Mutations in a minibinder against bacterial asparaginase

The target was a bacterial asparaginase, or possibly one domain of it: MLASVERSGVVEATHDGSVAAVRSNGTLVASDGEVHRQYLARSAAKPFQVKVAQSYGAALAPEQIAIGTASHGGQPIHLAYVKEMLAEVDLDERALRCPPGWPYVPSAKVRLTSVGHRRPKPLFHNCSGKHAAMLRACVAMGWPIETYLSPSHPLQEANREEFERMTGESAGVDAIDGCGIPVFSVSTAGLAKAYARLGSDQDYAQIWQAMHRYGALTSDWGAVPAAISQWADVAAKGGAEGLIGISTRSDLGIAIKSRDGSMRPLGPVVLASLEQLRLIPILTRQYGADRLSEPVWGGGGKVGSVLAEVMLT

The starting design was a 66-residue minibinder: SDFSDVYTKEEIAKLKRLFNEKRAAYPEDFEEFKDVDVNDLKLTRLYSTVHQAYVRHGKDPFTILE

This is the structural model for those sequences.
Amino acid sequence: MLASVERSGVVEATHDGSVAAVRSNGTLVASDGEVHRQYLARSAAKPFQVKVAQSYGAALAPEQIAIGTASHGGQPIHLAYVKEMLAEVDLDERALRCPPGWPYVPSAKVRLTSVGHRRPKPLFHNCSGKHAAMLRACVAMGWPIETYLSPSHPLQEANREEFERMTGESAGVDAIDGCGIPVFSVSTAGLAKAYARLGSDQDYAQIWQAMHRYGALTSDWGAVPAAISQWADVAAKGGAEGLIGISTRSDLGIAIKSRDGSMRPLGPVVLASLEQLRLIPILTRQYGADRLSEPVWGGGGKVGSVLAEVMLT
Amino acid sequence: SDFSDVYTKEEIAKLKRLFNEKRAAYPEDFEEFKDVDVNDLKLTRLYSTVHQAYVRHGKDPFTILE
Repeated sequence: MLASVERSGVVEATHDGSVAAVRSNGTLVASDGEVHRQYLARSAAKPFQVKVAQSYGAALAPEQIAIGTASHGGQPIHLAYVKEMLAEVDLDERALRCPPGWPYVPSAKVRLTSVGHRRPKPLFHNCSGKHAAMLRACVAMGWPIETYLSPSHPLQEANREEFERMTGESAGVDAIDGCGIPVFSVSTAGLAKAYARLGSDQDYAQIWQAMHRYGALTSDWGAVPAAISQWADVAAKGGAEGLIGISTRSDLGIAIKSRDGSMRPLGPVVLASLEQLRLIPILTRQYGADRLSEPVWGGGGKVGSVLAEVMLT
Repeated sequence: SDFSDVYTKEEIAKLKRLFNEKRAAYPEDFEEFKDVDVNDLKLTRLYSTVHQAYVRHGKDPFTILE
């Protein structure tokens, strides 16, 4: 059990799942729950997809790497970077094949309507930075830009191969992500291994540094990656359905998966996991508790909280 | 690029003012920009620099244009 939800002293709900701490060589250092159960990696695969794009000539600057790894909220800074990334290779937003969407951040949607936007666009999709990075690789390689979502496209074949190489697991090509590209299965242990390698492989140094330095660019301010990148030496990426990968520079990767897909337990569980792994300096512990807490509200006030129950062994 | 569908002129002016204010207050954080005229910066670079100044001081960078 990863977490319990407490309201007025009553356990109202629980979240089951798994935590794995793994070295780059695959050694399982600590765990809780079924760490070999398979799930779709969702957006937690973005760092490896951006690395592939960079390997094929996407030529991304550090902020553009961060935007490429982002599940962005459609804030003005995000959209400006996506437009810049496309314009630098003589493309515009019409090349994006991610679905039209509004920003998932409500204030960002309100702002776009106030400046005249009346319909959702691919540019506003939280994956549009990754899609811009992929299109840049296609331009550099002379690959078709109309079909880059296809599982048989050379870029998507390279994405699958790199994910398998980093996780050490067979990924399969049997699912479509929310943004339309192939999405692969992984275990919690496999994802943790990939994140250990993200932080220890010199070929990933540029990706890791961009994710760490611009953590608050790549996620919402209240999100776990933004919070932990400011007080720990880590790079992190969340994924839909209750997933997060955390990459250290000490040859350790951490992955957390909630079984029910809820994002609610992740903050408290990350804090407890980093504490039990002794990855949090004592001086920053209170800051982590404040930023990673998940209060339960009633009647306009706090009446409880989400409590981490994770015990790493 | 034309960013008029993403930013207003007032917002761009605010970013330039904030850049100059943060550079004056925290010159050690802006060493790379010591002699840079803010009007010569790309809008993306201008915004990301102000964004990171907010982050370094524990402020929500997504409030910059509110």

All structures and changes in binding described here were predicted, and none was measured.

The first step, D60K, brought a large predicted loss in complex formation. Binder position 60 lay in a loop against target W221, and lysine touched that ring just as aspartate had. The contacts did not explain the loss, though the long, positive side chain may have suited the loop poorly. The starting design remained the running best.

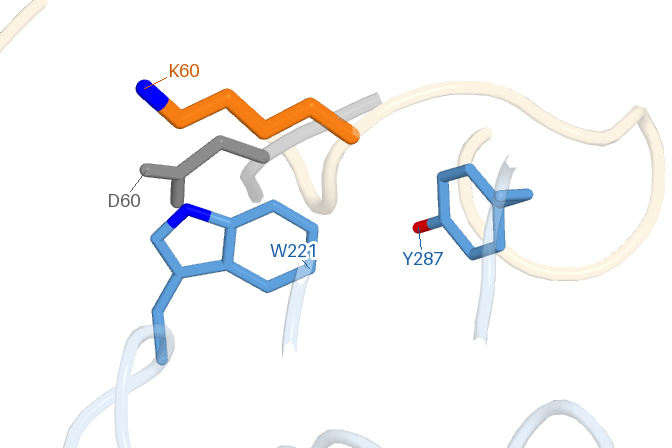
D60K near target W221 and Y287, with the old side chain in gray, the new one in orange and target residues in blue. Each close-up shows one of several predicted models, with close polar atoms joined by dashes; the text follows the consensus of the predictions, so the two can differ.

The V55M variant was predicted to bind far worse. In the binder's second helix, methionine met the same target residues as valine, A216, W221 and Q230, but binder H51 lost touch with target L217. The longer side chain probably crowded this patch, and it was not kept.

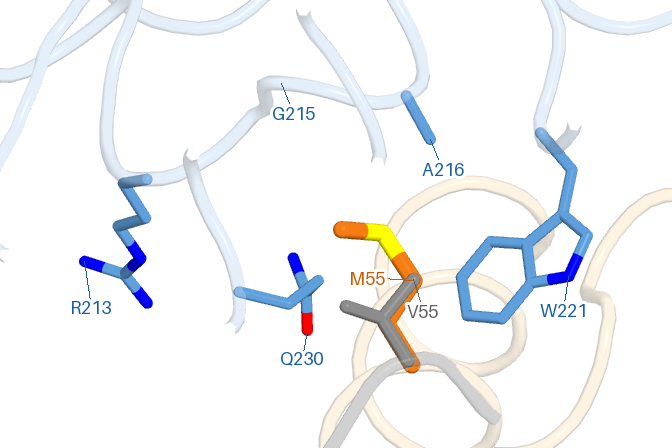
V55M with target A216, W221 and Q230.

With D60I, modelled recognition of the target deteriorated sharply. Isoleucine kept the contact with target W221 and added Q230. Elsewhere, binder Y7 shifted its hydrogen bond from the backbone of target P76 to that of I77 and left A80, while binder Y47 left P76. A branched, nonpolar residue may have distorted the loop and changed how the binder sat. Aspartate stayed.

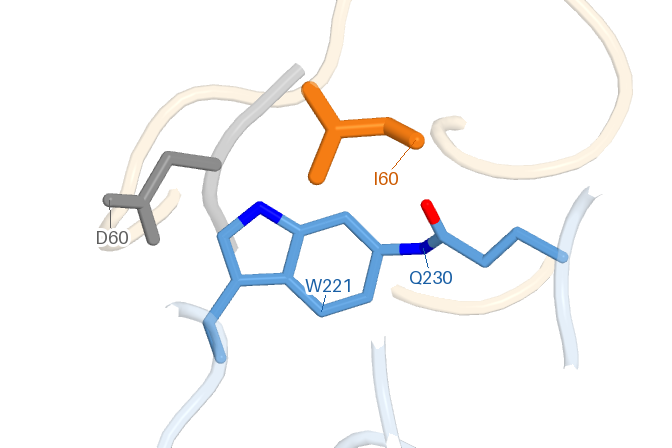
D60I with target W221 and Q230.

The V55S variant was a worse predicted binder than the running best, and it too was dropped. Serine formed hydrogen bonds with target Q230 but gave up valine's packing against A216, W221 and Q230. Polar bonds apparently could not make up for a snug nonpolar fit here.

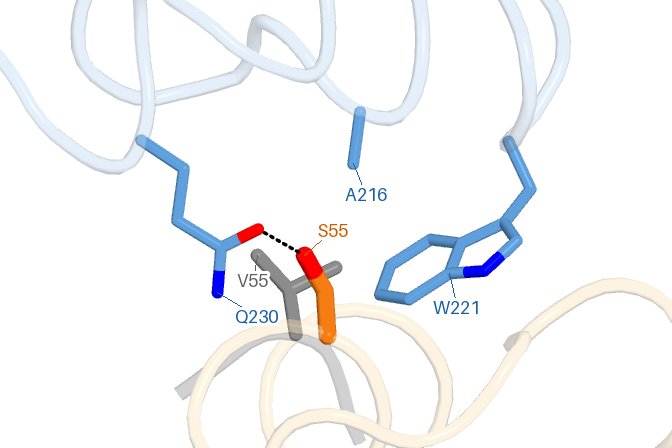
V55S with target A216, W221 and Q230.

The T44I variant looked neither better nor worse in the prediction. In the binder's second helix, threonine had rested against target A80, Y81 and E84, with hydrogen bonds to the last two. Isoleucine preserved only the packing, and the salt bridge from binder K42 to target E88 also disappeared. Fit may have mattered more than those bonds, since both side chains branch close to the backbone. The running best kept threonine.

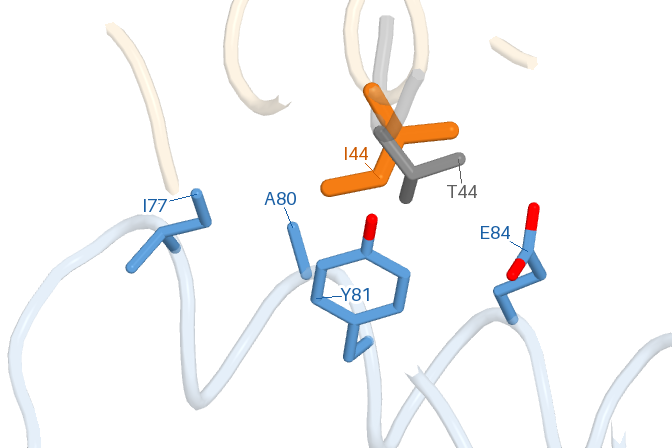
T44I with target A80, Y81 and E84.

Q52M was expected to leave binding about as tight as before, and it was not adopted. Glutamine, also in the second helix, had bonded to the backbone of target R213 and leaned on Y214. Methionine lay against both, so added nonpolar contact perhaps offset the missing hydrogen bond.

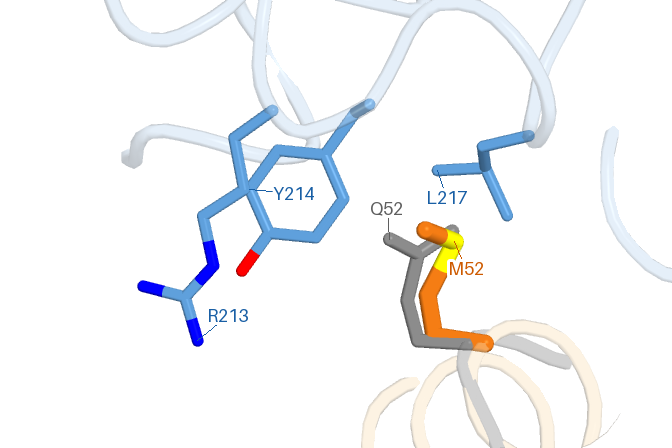
Q52M with target R213, Y214 and L217.

The predicted consequence of S1L was a gain in complex formation. Serine at the binder's N-terminus had only grazed target A87, whereas leucine settled against E84 and A87 on a target helix. It probably helped by covering the alanine methyl group and the nonpolar stem of the glutamate. The S1L variant became the running best.

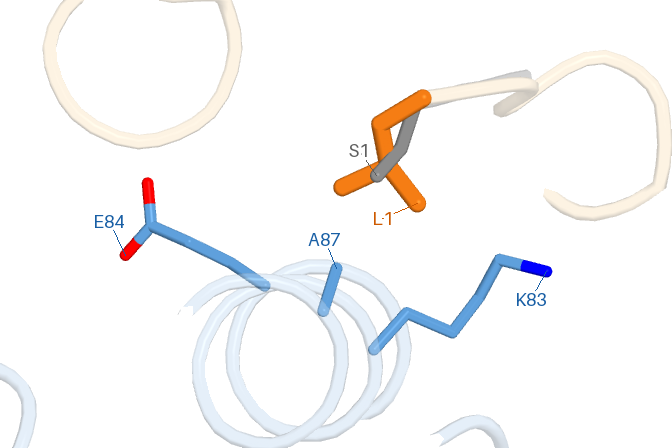
S1L with target K83, E84 and A87.

Built on that design, the T44K variant was computed to bind far worse and was discarded. Lysine formed a salt bridge with target E84 but lost the contact with A80 and the backbone hydrogen bond to Y81. Binder S48 also lost its hydrogen bonds to target E63 and Y81, and binder K42 its bridge to E88. The long side chain seemed to disturb more than one new charge pair could repay.

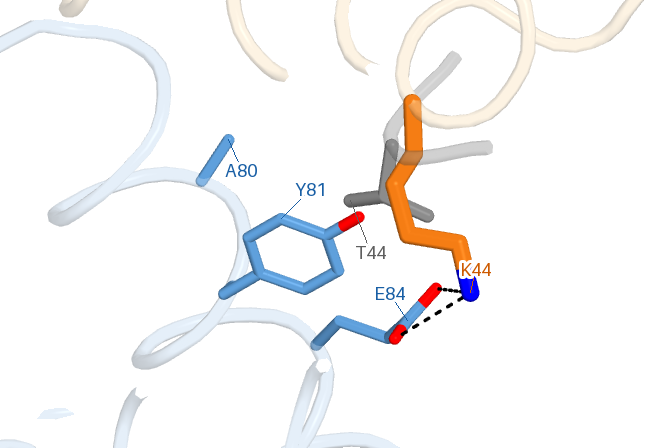
T44K with target A80, Y81 and E84.

With D60N, predicted recognition continued essentially unaltered, so aspartate was retained. Asparagine lay against target W221, as every residue tried there had. It resembles aspartate in shape but is neutral, which suggested that this loop position needed a short polar side chain more than a negative charge.

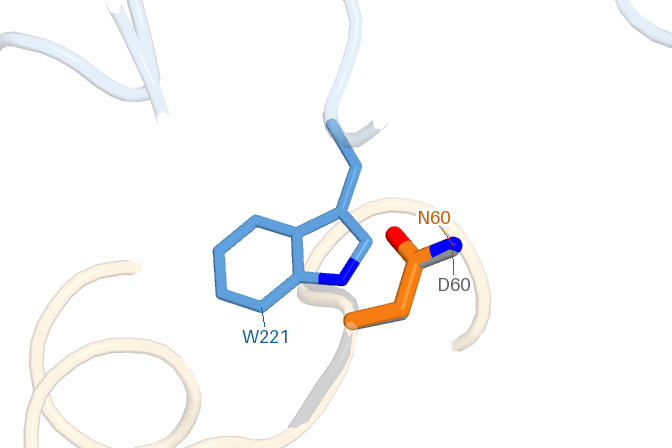
D60N with target W221.

The F62L variant was modelled as about as good a binder as the running best, which it did not replace. Phenylalanine in the binder's C-terminal loop had touched target Q75, H78 and W221. Leucine reached only Q75, while binder H51 gained contact with target A216. The aromatic ring therefore appeared dispensable.

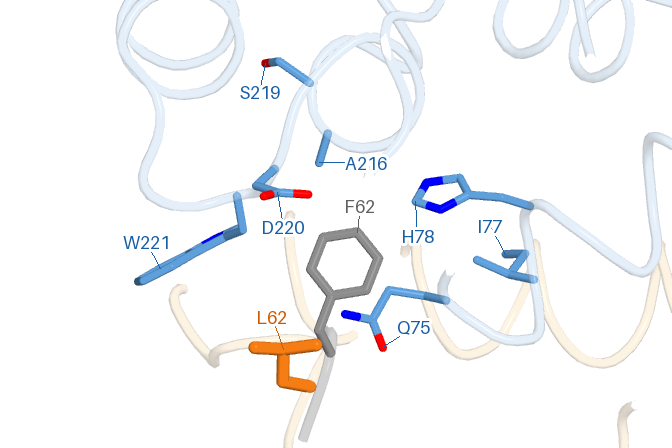
F62L with target Q75, H78, A216 and W221.

The T44W variant looked like a far worse binder in the model and was set aside. Tryptophan kept contact with target Y81 and a hydrogen bond to E84 but, like lysine, lost A80. The backbone bond to Y81 and the bridge from binder K42 to E88 also went, although isoleucine had lost both without penalty. Excess bulk and the missing A80 contact were thus the likelier causes.

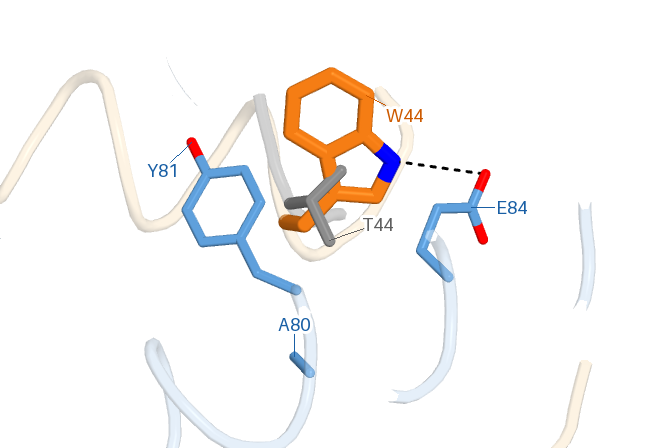
T44W with target A80, Y81 and E84.

F3Y made predicted binding neither tighter nor looser, and phenylalanine stayed. Either ring, in the binder's N-terminal loop, rested on target A80 and K83. The added hydroxyl found no hydrogen-bond partner on the target.

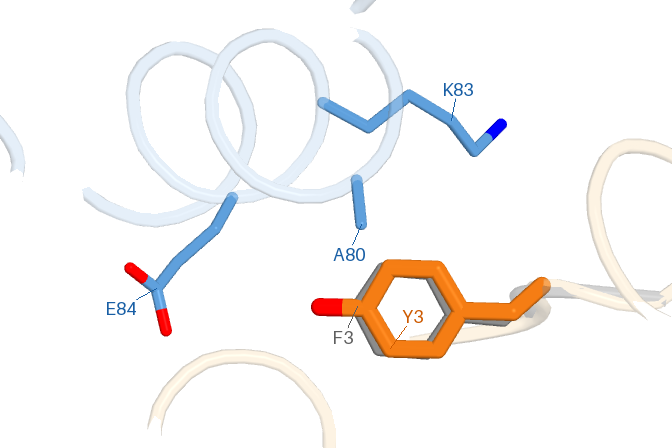
F3Y with target A80, K83 and E84.

The next step, S48Q, gave a computed loss in complex formation. Serine in the binder's second helix had formed hydrogen bonds with target E63 and Y81. Glutamine touched both but bonded to neither, and binder K42 again lost its bridge to target E88. Glutamine was probably too long to place its polar group where the hydroxyl had been, and the mutation was not kept.

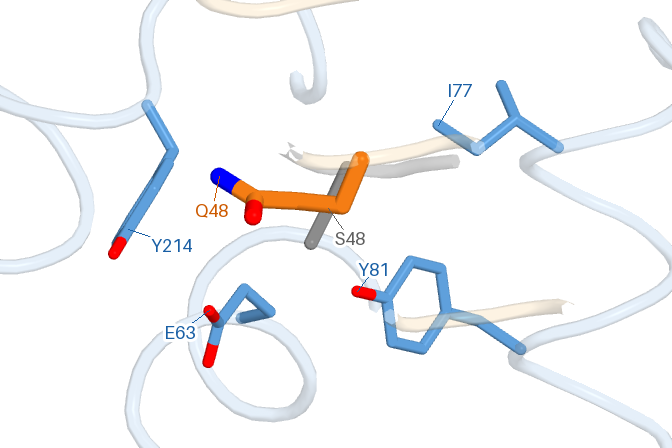
S48Q with target E63 and Y81.

The E11D variant was predicted to bind better. Both acids formed a salt bridge from the binder's first helix to target R111. With the shorter aspartate, R111 gained contact with binder L65 and lost a backbone hydrogen bond with binder V6, so the arginine may have been held in a more favorable position. The running best now carried S1L+E11D.

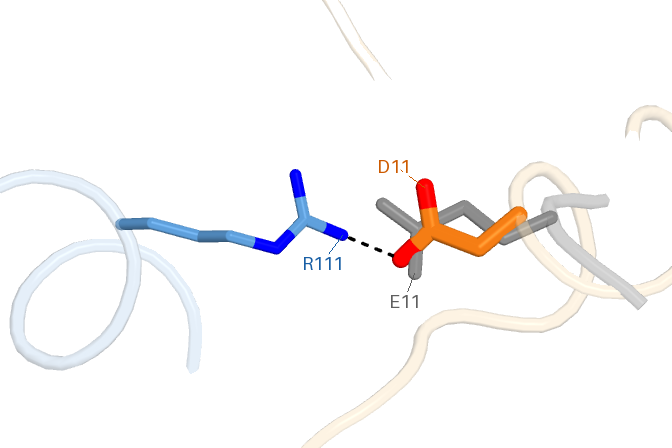
E11D with target R111.

When D2K was added, expected recognition deteriorated. Aspartate in the binder's N-terminal loop had only brushed target K83, and lysine made no lasting contact. Binder L1 came away from target E84 and A87, and binder F3 from target A80. Repulsion between the new lysine and K83 may have displaced this end of the chain. Aspartate was retained.

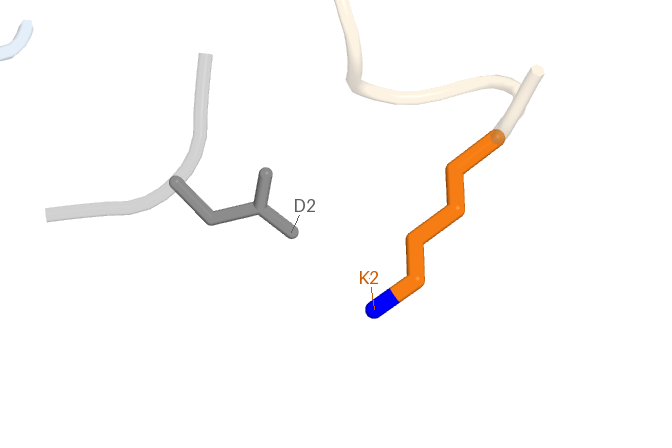
D2K, with the old binder laid onto the new pose and no target residue close enough to be drawn.

The Y47H variant was a better predicted binder than the running best, and the mutation was carried forward. In the second helix, histidine lay against target P76 and I77 as tyrosine had, while binder Y7 lost its hydrogen bond to the P76 backbone. The smaller ring may have fitted more easily, but the contacts did not account for the gain.

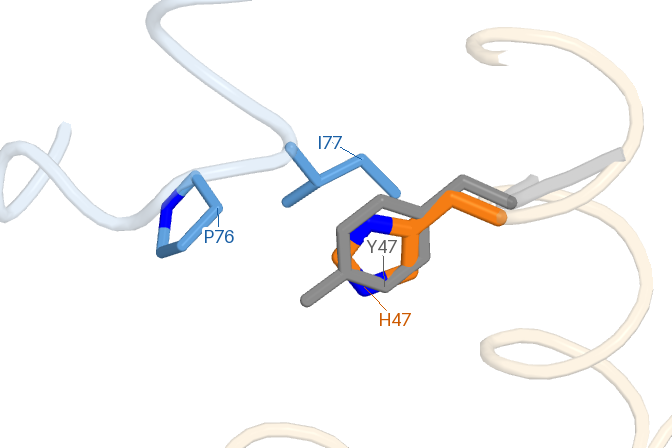
Y47H with target P76 and I77.

The best design overall, predicted to bind far better than the start, carried S1L+E11D+Y47H: LDFSDVYTKEDIAKLKRLFNEKRAAYPEDFEEFKDVDVNDLKLTRLHSTVHQAYVRHGKDPFTILE

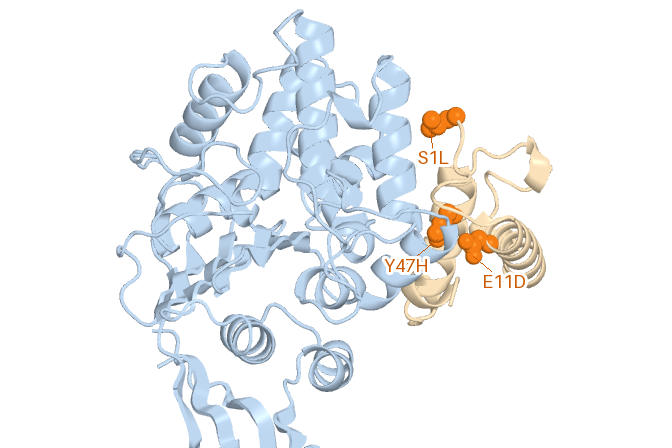
The final complex, with the target in pale blue, the binder in pale orange and the side chains that differ from the start as orange spheres.

The predictions favored a binder that covered the target helix running from P76 to E88. On the binder, that meant leucine rather than serine at position 1, either phenylalanine or tyrosine at 3, a compact branched residue at 44, histidine over tyrosine at 47, and a small hydrogen-bonding residue at 48. Beyond that helix, they favored a short acid at binder position 11 facing target R111, and, beside target W221, a small nonpolar residue at 55 and a short polar one at 60. Binder positions 52 and 62 tolerated methionine and leucine, respectively. The predictions disfavored long or bulky side chains at 44, 48 and 55, serine at 55, lysine or isoleucine at 60, and lysine at 2 near target K83.